# An antibody Fv against YhcF, substitution by substitution

The starting design was an antibody Fv set against helices and a connecting loop of YhcF, a GntR-family DNA-binding transcriptional regulator from Actinomycetes. All structures and binding effects here were predicted from modelled interfaces, not measured.

Target sequence: MEIVLEPQSRTPIYQQLRDRIVEAIAGGGLRYGEALQSVRGLAVAFGINPATVVKAYDSLREDGFLTTNAKSGSVVACDPDHPVQSSPSFDWHDRVRMLFAEEIAKGVPLQSLLDECDAVATSFTGADRGLQA

Starting design: VH: QVQLVQSGAEVKKPGASVKVSCKAFGYTFTREIIHWVRQAPGQGLEWVGWIEPRSGNDNYAQKFQGRVTMTRDTSISTAYMELSRLRSDDTAVYYCARDNIDIDGFDIWGQGTMVTVSS VL: DIQMTQSPSSVSASVGDRVTIACRASESVSNDLNWYQQRPGKAPQLLIYAASRLHSGVPSRFSGSGSGTDFTLTINSLQPEDFATYYCQQGLQLSPTFGGGTKLEIK

Predicted starting complex, target first:
Amino acid sequence: MEIVLEPQSRTPIYQQLRDRIVEAIAGGGLRYGEALQSVRGLAVAFGINPATVVKAYDSLREDGFLTTNAKSGSVVACDPDHPVQSSPSFDWHDRVRMLFAEEIAKGVPLQSLLDECDAVATSFTGADRGLQA
Amino acid sequence: QVQLVQSGAEVKKPGASVKVSCKAFGYTFTREIIHWVRQAPGQGLEWVGWIEPRSGNDNYAQKFQGRVTMTRDTSISTAYMELSRLRSDDTAVYYCARDNIDIDGFDIWGQGTMVTVSS
Amino acid sequence: DIQMTQSPSSVSASVGDRVTIACRASESVSNDLNWYQQRPGKAPQLLIYAASRLHSGVPSRFSGSGSGTDFTLTINSLQPEDFATYYCQQGLQLSPTFGGGTKLEIK
């Protein structure tokens, strides 16, 4: 698994790791039932505290993205083809509202924002999953 | 009550091995990394290694590679450190400590196990 | 490995004094810097984590500051129980490292 971490980012390393795994699941780079690297494997690969990797994996399990398989370790618990919910989480609308408000208040045209949203959404569904007409 | 309780003091001869135990109470043993840290008399703290209790995977300081083995038994929430081919400069208090994933610090330490290596 | 350098190695002070202890990392550790207190004959105890966060039960006279490579532990209005050895420790990397310690003695 190819993950790029930015040690100088304001985002904590465990959050970066969590976000990259969630993005990989959404885009098809990690599939339902696929085993992730061990805690030690990731910690050694990035030269980081194993507790940081444990924290990331624990967060992913709490949020329903990973589960524990006795044979395989930490495995992907959902993907777009194995969904666990049919609608956005309760706080999703509030978060999106604030993202839009921030840009609109600075004068970004609404259609520009909608075009960016479409581009972002499409990056996860069509190209990565090989969907063809 | 969250605590780590270690086995008792040991006196060993050079060339022998010692195995120190560290039993966890009051928290989910498999969730937190266990570190081993030693302190020679009058000296500072020296990291020996860590073990991840869930998997049993470990990592050791280069100085101890080939002489230290860290294991655990999750059924009794106990971590172990075994140090072989002991020499007099291994005389130290050996601590286990929990690296708490929520705060990124060693928030609970065992009481320490004095290991004395003398001829 | 990131090396941690503490200064001074020892300090003498009186009850009621304000004391500062410095810790320098050989390369950035962001805010992953912890402080421990060790009283004679006892295991170390966590005082400060994430450079500036007080651990549960630690008196407010203790404070930590800094980020990156330079960190400070400050003890305001020393109490008799504060005479101990203090260690910093980086928690960013695969292998944690400790400073050499600062012994705080009664003057």

Numbering runs sequentially along each chain, and binder residues carry a VH or VL prefix.

CDR-L3 lay along the target loop. VL Gly91 and VL Leu92 made backbone hydrogen bonds to target Asn49, while VL Leu94 bonded to the backbone of target Gly47 and nestled against target Ala43 and Val44. VH Ile33, Trp50 and Ile101 together covered a nonpolar patch formed by target Pro50, Ala51 and Val54. Nearby, VH Arg31 formed a salt bridge with target Asp58.

## CDR-L3 and the target loop

The first design changed VL Gly91 to Asp and was a stronger predicted hit than the start. Glycine had offered target Asn49 only a backbone hydrogen bond. Aspartate kept it and added another, plausibly because a carboxylate is a good acceptor for an asparagine amide. This became the running best.

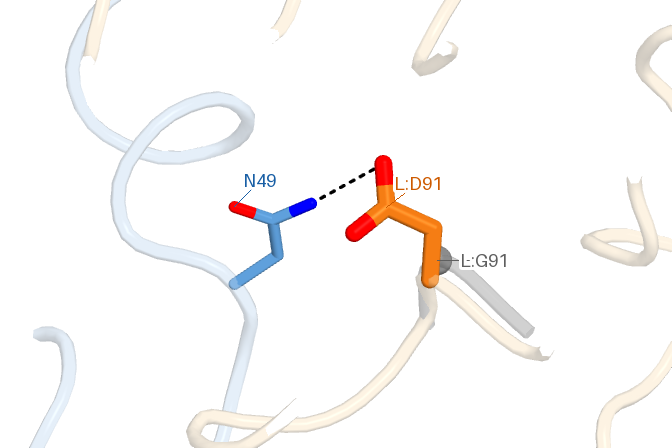
VL Gly91 to Asp beside target Asn49, with the old side chain gray, the new one orange and the target blue. Only one of the repeated predictions is pictured each time, with dashes for its possible hydrogen bonds; a bond that most other predictions lack is treated as absent in the text.

Per the model, changing VL Leu92 to Tyr probably lowered affinity. Both residues made the same backbone hydrogen bond with target Asn49, so the contacts did not explain the drop. Leucine stayed.

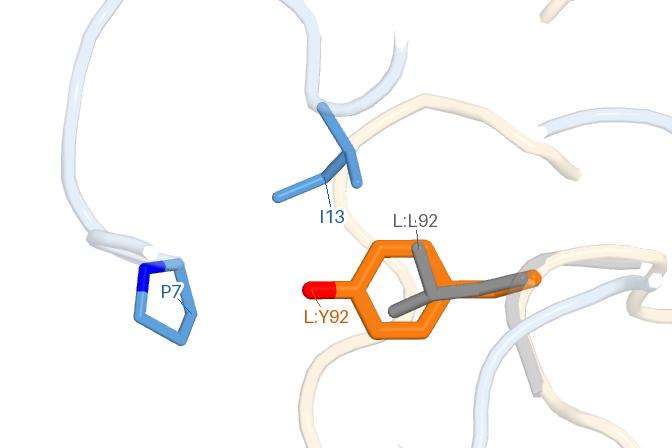
VL Leu92 to Tyr, with target Pro7 and Ile13.

## VH and VL loops across the site

Once VH Ile101 to Val and VL Leu92 to Tyr were introduced together, the modelled interaction weakened. The shorter valine still rested against target Ala51, Val54 and Lys55, and tyrosine preserved the backbone bond. Since tyrosine had already hurt alone, valine could not be assigned the blame. Neither was kept.

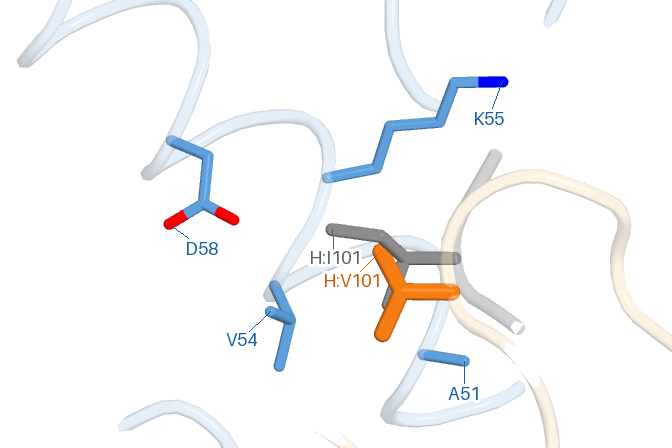
VH Ile101 to Val, with target Ala51, Val54, Lys55 and Asp58.

With VH Asp58 to Tyr and VH Asp104 to Gly, the computed complex stayed about as stable as before. VH position 58 held target Arg40 through its backbone, which tyrosine could do too, and neither residue at VH position 104 had a lasting contact. The running best was unchanged.

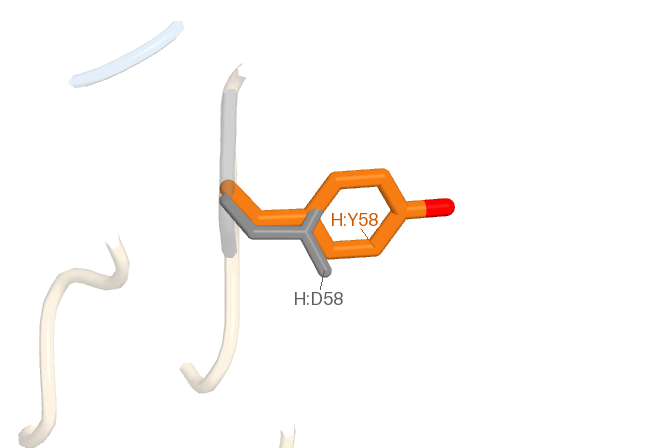
VH Asp58 to Tyr, with no target residue near enough to draw.

Following VL Ser30 to Ala and VL Asp91 to Ala, the target was expected to be bound worse than by the running best. VL position 30 went from grazing target Pro7 to grazing Pro7 and Gln8. VL Ala91 lost the extra hydrogen bond to target Asn49, the likelier cause given how glycine had fared there. Both substitutions were dropped.

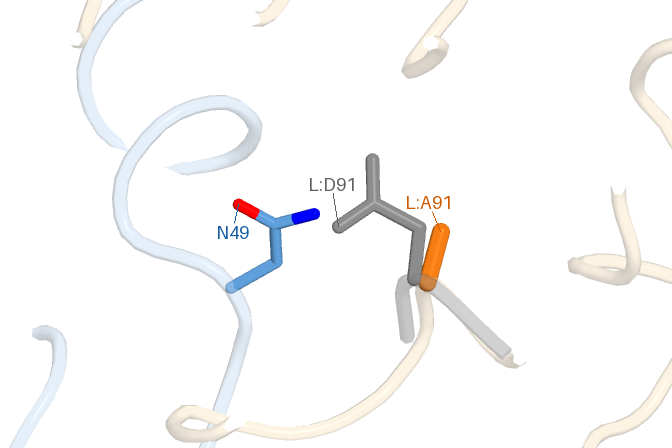
VL Asp91 to Ala, with target Asn49.

Checked in silico, VH Asp58 to Glu with VH Ile101 to Lys looked like an upgrade. Lysine carries a charged tip on a long hydrocarbon stem, so it could preserve the packing against target Ala51, Val54 and Lys55 while adding a salt bridge to target Asp58. Glutamate kept the backbone bond to target Arg40, and VH Arg31 gained a bridge to target Glu62. Better charge pairing may have helped, though neither substitution was tested alone. Both entered the running best.

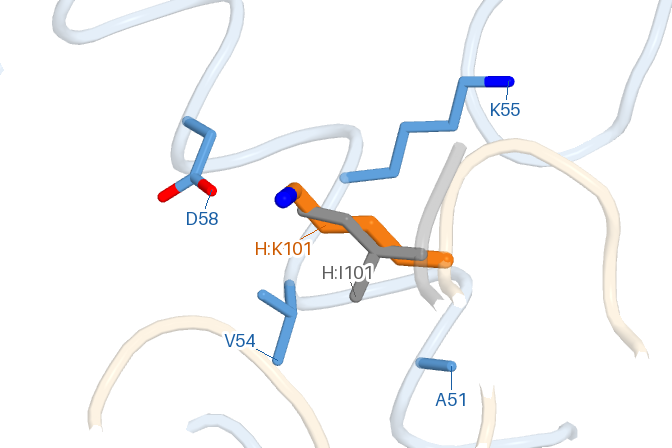
VH Ile101 to Lys, with target Ala51, Val54, Lys55 and Asp58.

## Around target Val39, Asn49 and Gly47

The binder with VH Glu52 to Ser and VH Glu58 to Thr was a far weaker predicted hit than the running best. VH Glu52 had leaned on target Val39, and VH Glu58 had bonded to target Arg40. The variant could not be placed reliably, leaving its contacts unknown. Removing two acidic side chains near an arginine was one possible cause. Both glutamates stayed.

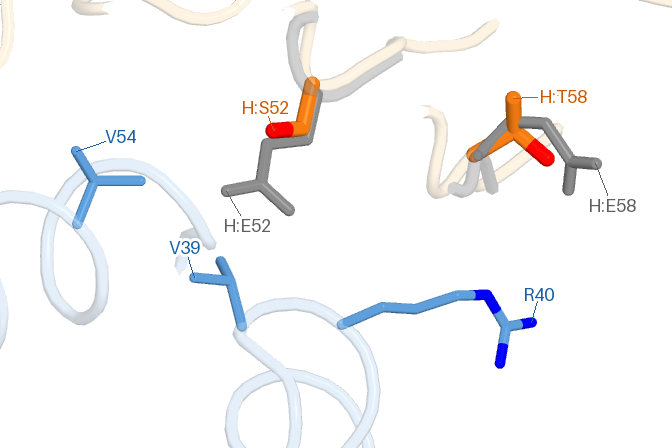
VH Glu52 to Ser and VH Glu58 to Thr, laid onto the earlier design's pose, with target Val39, Arg40 and Val54.

According to the model, VL Asp91 to Arg probably left affinity about the same. Arginine retained the backbone bond to target Asn49 and replaced the second hydrogen bond with packing. Elsewhere, VH Lys101 gained a backbone bond to target Lys55, while VH Arg31 lost its bridge to target Glu62. Tolerance of a charge reversal suggested that reaching the asparagine mattered more than charge. Aspartate was retained.

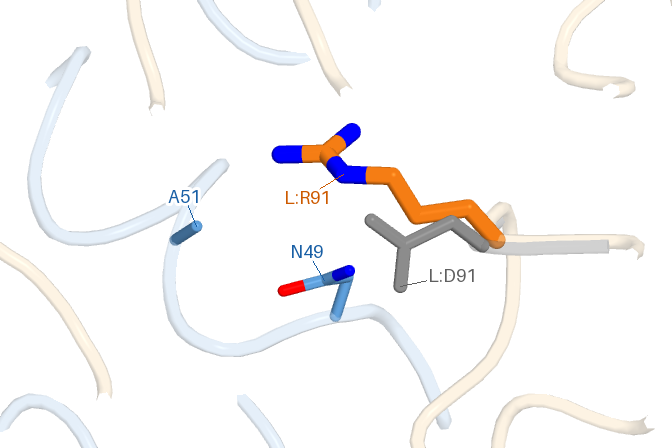
VL Asp91 to Arg, with target Asn49 and Ala51.

Once VH Arg31 to Tyr and VL Leu94 to Glu were introduced, the predicted interaction weakened sharply. No dependable binding arrangement emerged. The arginine had bridged target Asp58 and Glu62, and the leucine had covered target Ala43, Val44 and Gly47. Pressing a carboxylate against that nonpolar surface would strip away its water with little in return, although either substitution could have contributed. The pair was discarded.

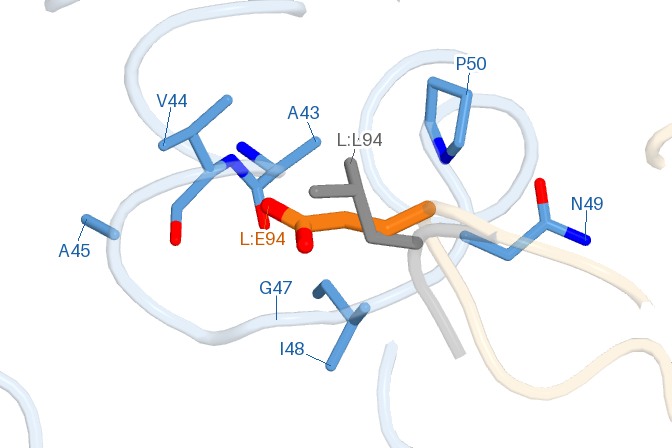
VL Leu94 to Glu, laid onto the earlier design's pose, with target residues including Ala43, Val44 and Gly47.

## The VH rim of the interface

Owing to VH Asn57 to Gly and VH Asp104 to Thr, the modelled complex strengthened. Asparagine had rested against target Arg40, which glycine only brushed. Aspartate had skimmed target Asn49, Ala51 and Thr52, and threonine skimmed just Asn49 and Thr52. These contacts offered no clear explanation, though extra room for the arginine or the removal of an unpaired charge might have helped. Both substitutions were carried forward.

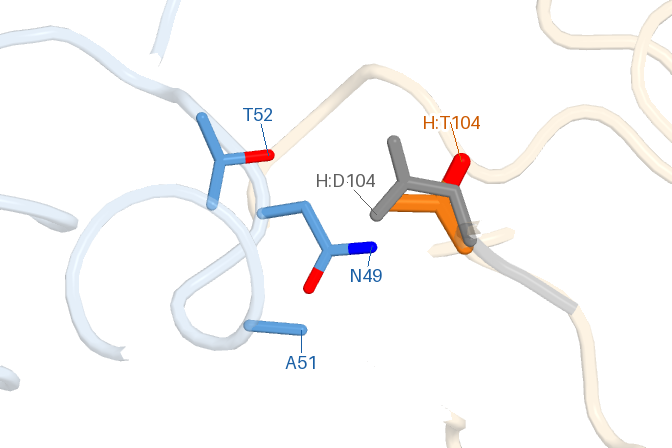
VH Asp104 to Thr, with target Asn49, Ala51 and Thr52.

Following VH Arg54 to Asn, the target was predicted to be bound about as well as by the running best. The substitution removed a positive charge close to target Arg61, but asparagine found no stable partner, and VH Arg31 lost its bridge to target Asp58. Relief and loss may have cancelled. Arginine stayed.

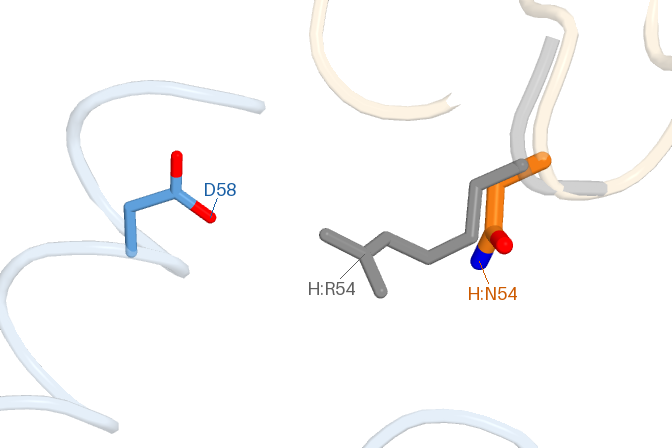
VH Arg54 to Asn, with target Asp58.

Evaluated computationally, VH Arg31 to Asn with VH Lys101 to Val looked like a wash. Both positions gave up their salt bridges: asparagine merely grazed target Val54, and valine packed only against target Ala51 and Val54. VH Ile33 also lost contact with target Val54, and VL Gln93 lost a backbone bond to target Asn49. The contacts did not explain why so much loss cost so little, but the bridges appeared dispensable in this setting. The running best stood.

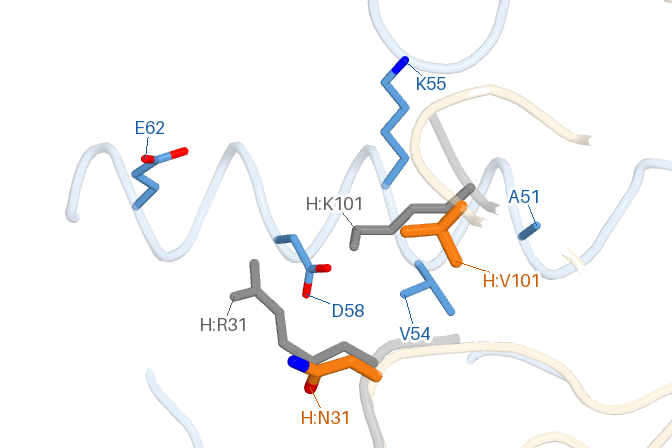
VH Lys101 to Val and VH Arg31 to Asn, with target Ala51, Val54, Lys55, Asp58 and Glu62.

## Along CDR-L3 and the VH loops

The design with VH Glu52 to Arg and VL Leu94 to Asp was a much weaker computed hit than the running best. The original residues had packed against target Val39 and the target's Ala43, Val44 and Gly47 patch, respectively, and the variant had no trustworthy placement. An acid again faced that nonpolar patch, while the new arginine might have repelled target Arg40. The effects could not be separated, and neither substitution was kept.

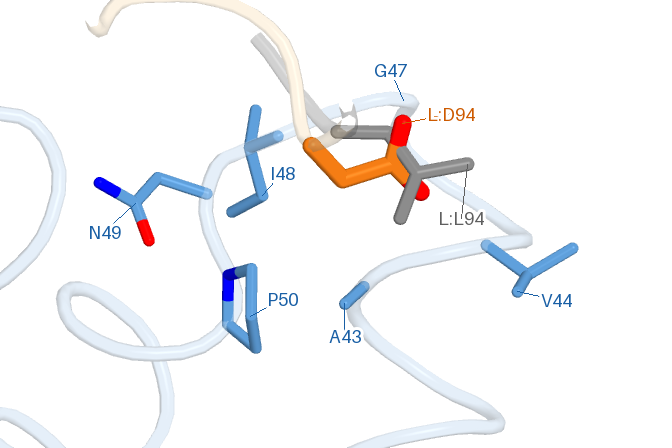
VL Leu94 to Asp, laid onto the earlier design's pose, with target residues including Ala43, Val44 and Gly47.

Per the model, VH Asp102 to Ser with VL Gln93 to Arg probably made little difference to affinity. Their respective bonds to target Lys55 and Asn49 ran through the backbone and survived, which may explain the tolerance. VH Arg31 lost its bridge to target Asp58 without an evident penalty. The pair was not adopted.

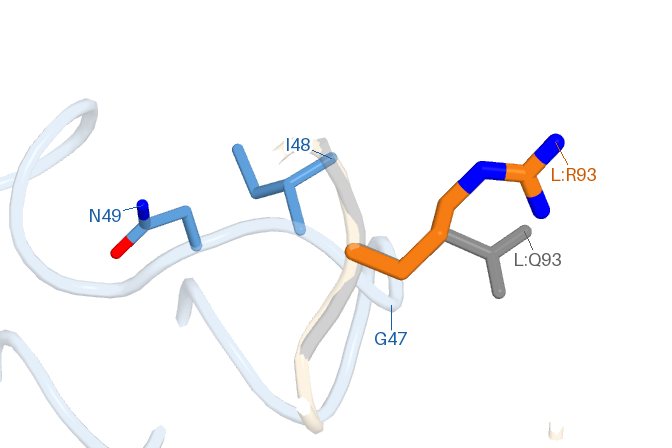
VL Gln93 to Arg, with target Gly47, Ile48 and Asn49.

Once VL Leu92 to Trp was introduced, the predicted interaction persisted essentially unaltered. Tryptophan kept the backbone bond to target Asn49 and reached target Ile13, perhaps offsetting the loss of the bond between VL Gln93 and target Asn49. Bulk alone therefore seemed not to explain tyrosine's earlier penalty. Leucine remained.

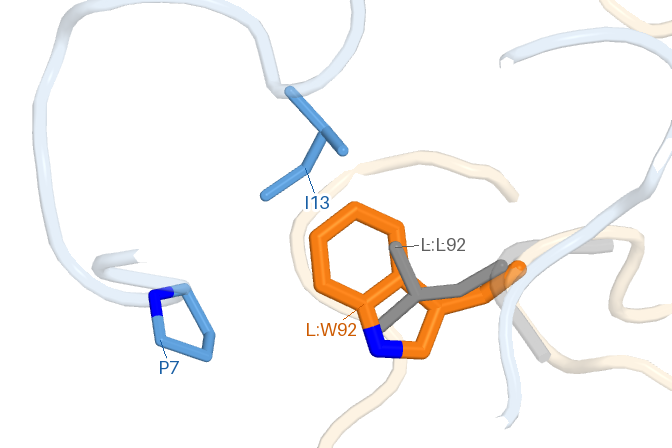
VL Leu92 to Trp, with target Pro7 and Ile13.

## The whole interface

The best design overall combined VL Gly91 to Asp with VH Asn57 to Gly, VH Asp58 to Glu, VH Ile101 to Lys and VH Asp104 to Thr. Its predicted binding was far better than the start's, and its confidently modelled interface included a salt bridge between VH Glu58 and target Arg40.

Final design: VH: QVQLVQSGAEVKKPGASVKVSCKAFGYTFTREIIHWVRQAPGQGLEWVGWIEPRSGGENYAQKFQGRVTMTRDTSISTAYMELSRLRSDDTAVYYCARDNKDITGFDIWGQGTMVTVSS VL: DIQMTQSPSSVSASVGDRVTIACRASESVSNDLNWYQQRPGKAPQLLIYAASRLHSGVPSRFSGSGSGTDFTLTINSLQPEDFATYYCQQDLQLSPTFGGGTKLEIK

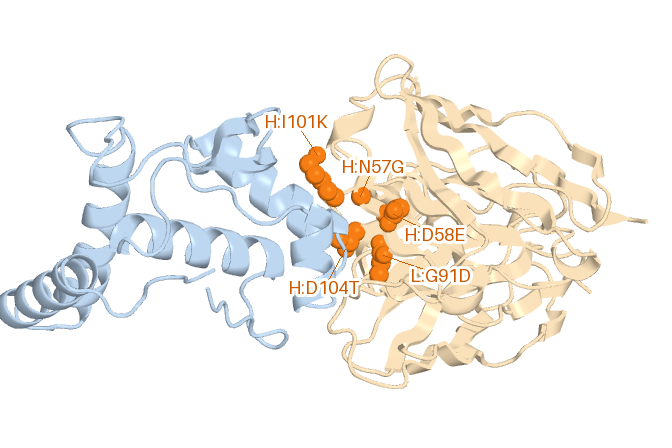
The final complex, with the target pale blue, the binder pale orange and side chains that differ from the start as orange spheres.

The predictions favored a binder that held the target's Gly47 and Asn49 through the backbone of VL positions 91 to 94, with a side chain at VL position 91, aspartate or arginine, able to engage the asparagine. They also favored keeping nonpolar VL Leu94 over target Ala43 and Val44, and VH Glu52 against target Val39. VH Ile33 and Trp50 supplied packing and VH Asp99 a further bond to target Asn49, though none was varied.

On VH, the favored pairs were Glu58 with Lys101, each facing an opposite charge, and small, neutral Gly57 with Thr104. Salt bridges to target Asp58 and Glu62 nevertheless appeared optional. The predictions argued against tyrosine at VL position 92 and, on evidence from paired substitutions only, against alanine at VL position 91, acids at VL position 94, and serine or arginine at VH position 52.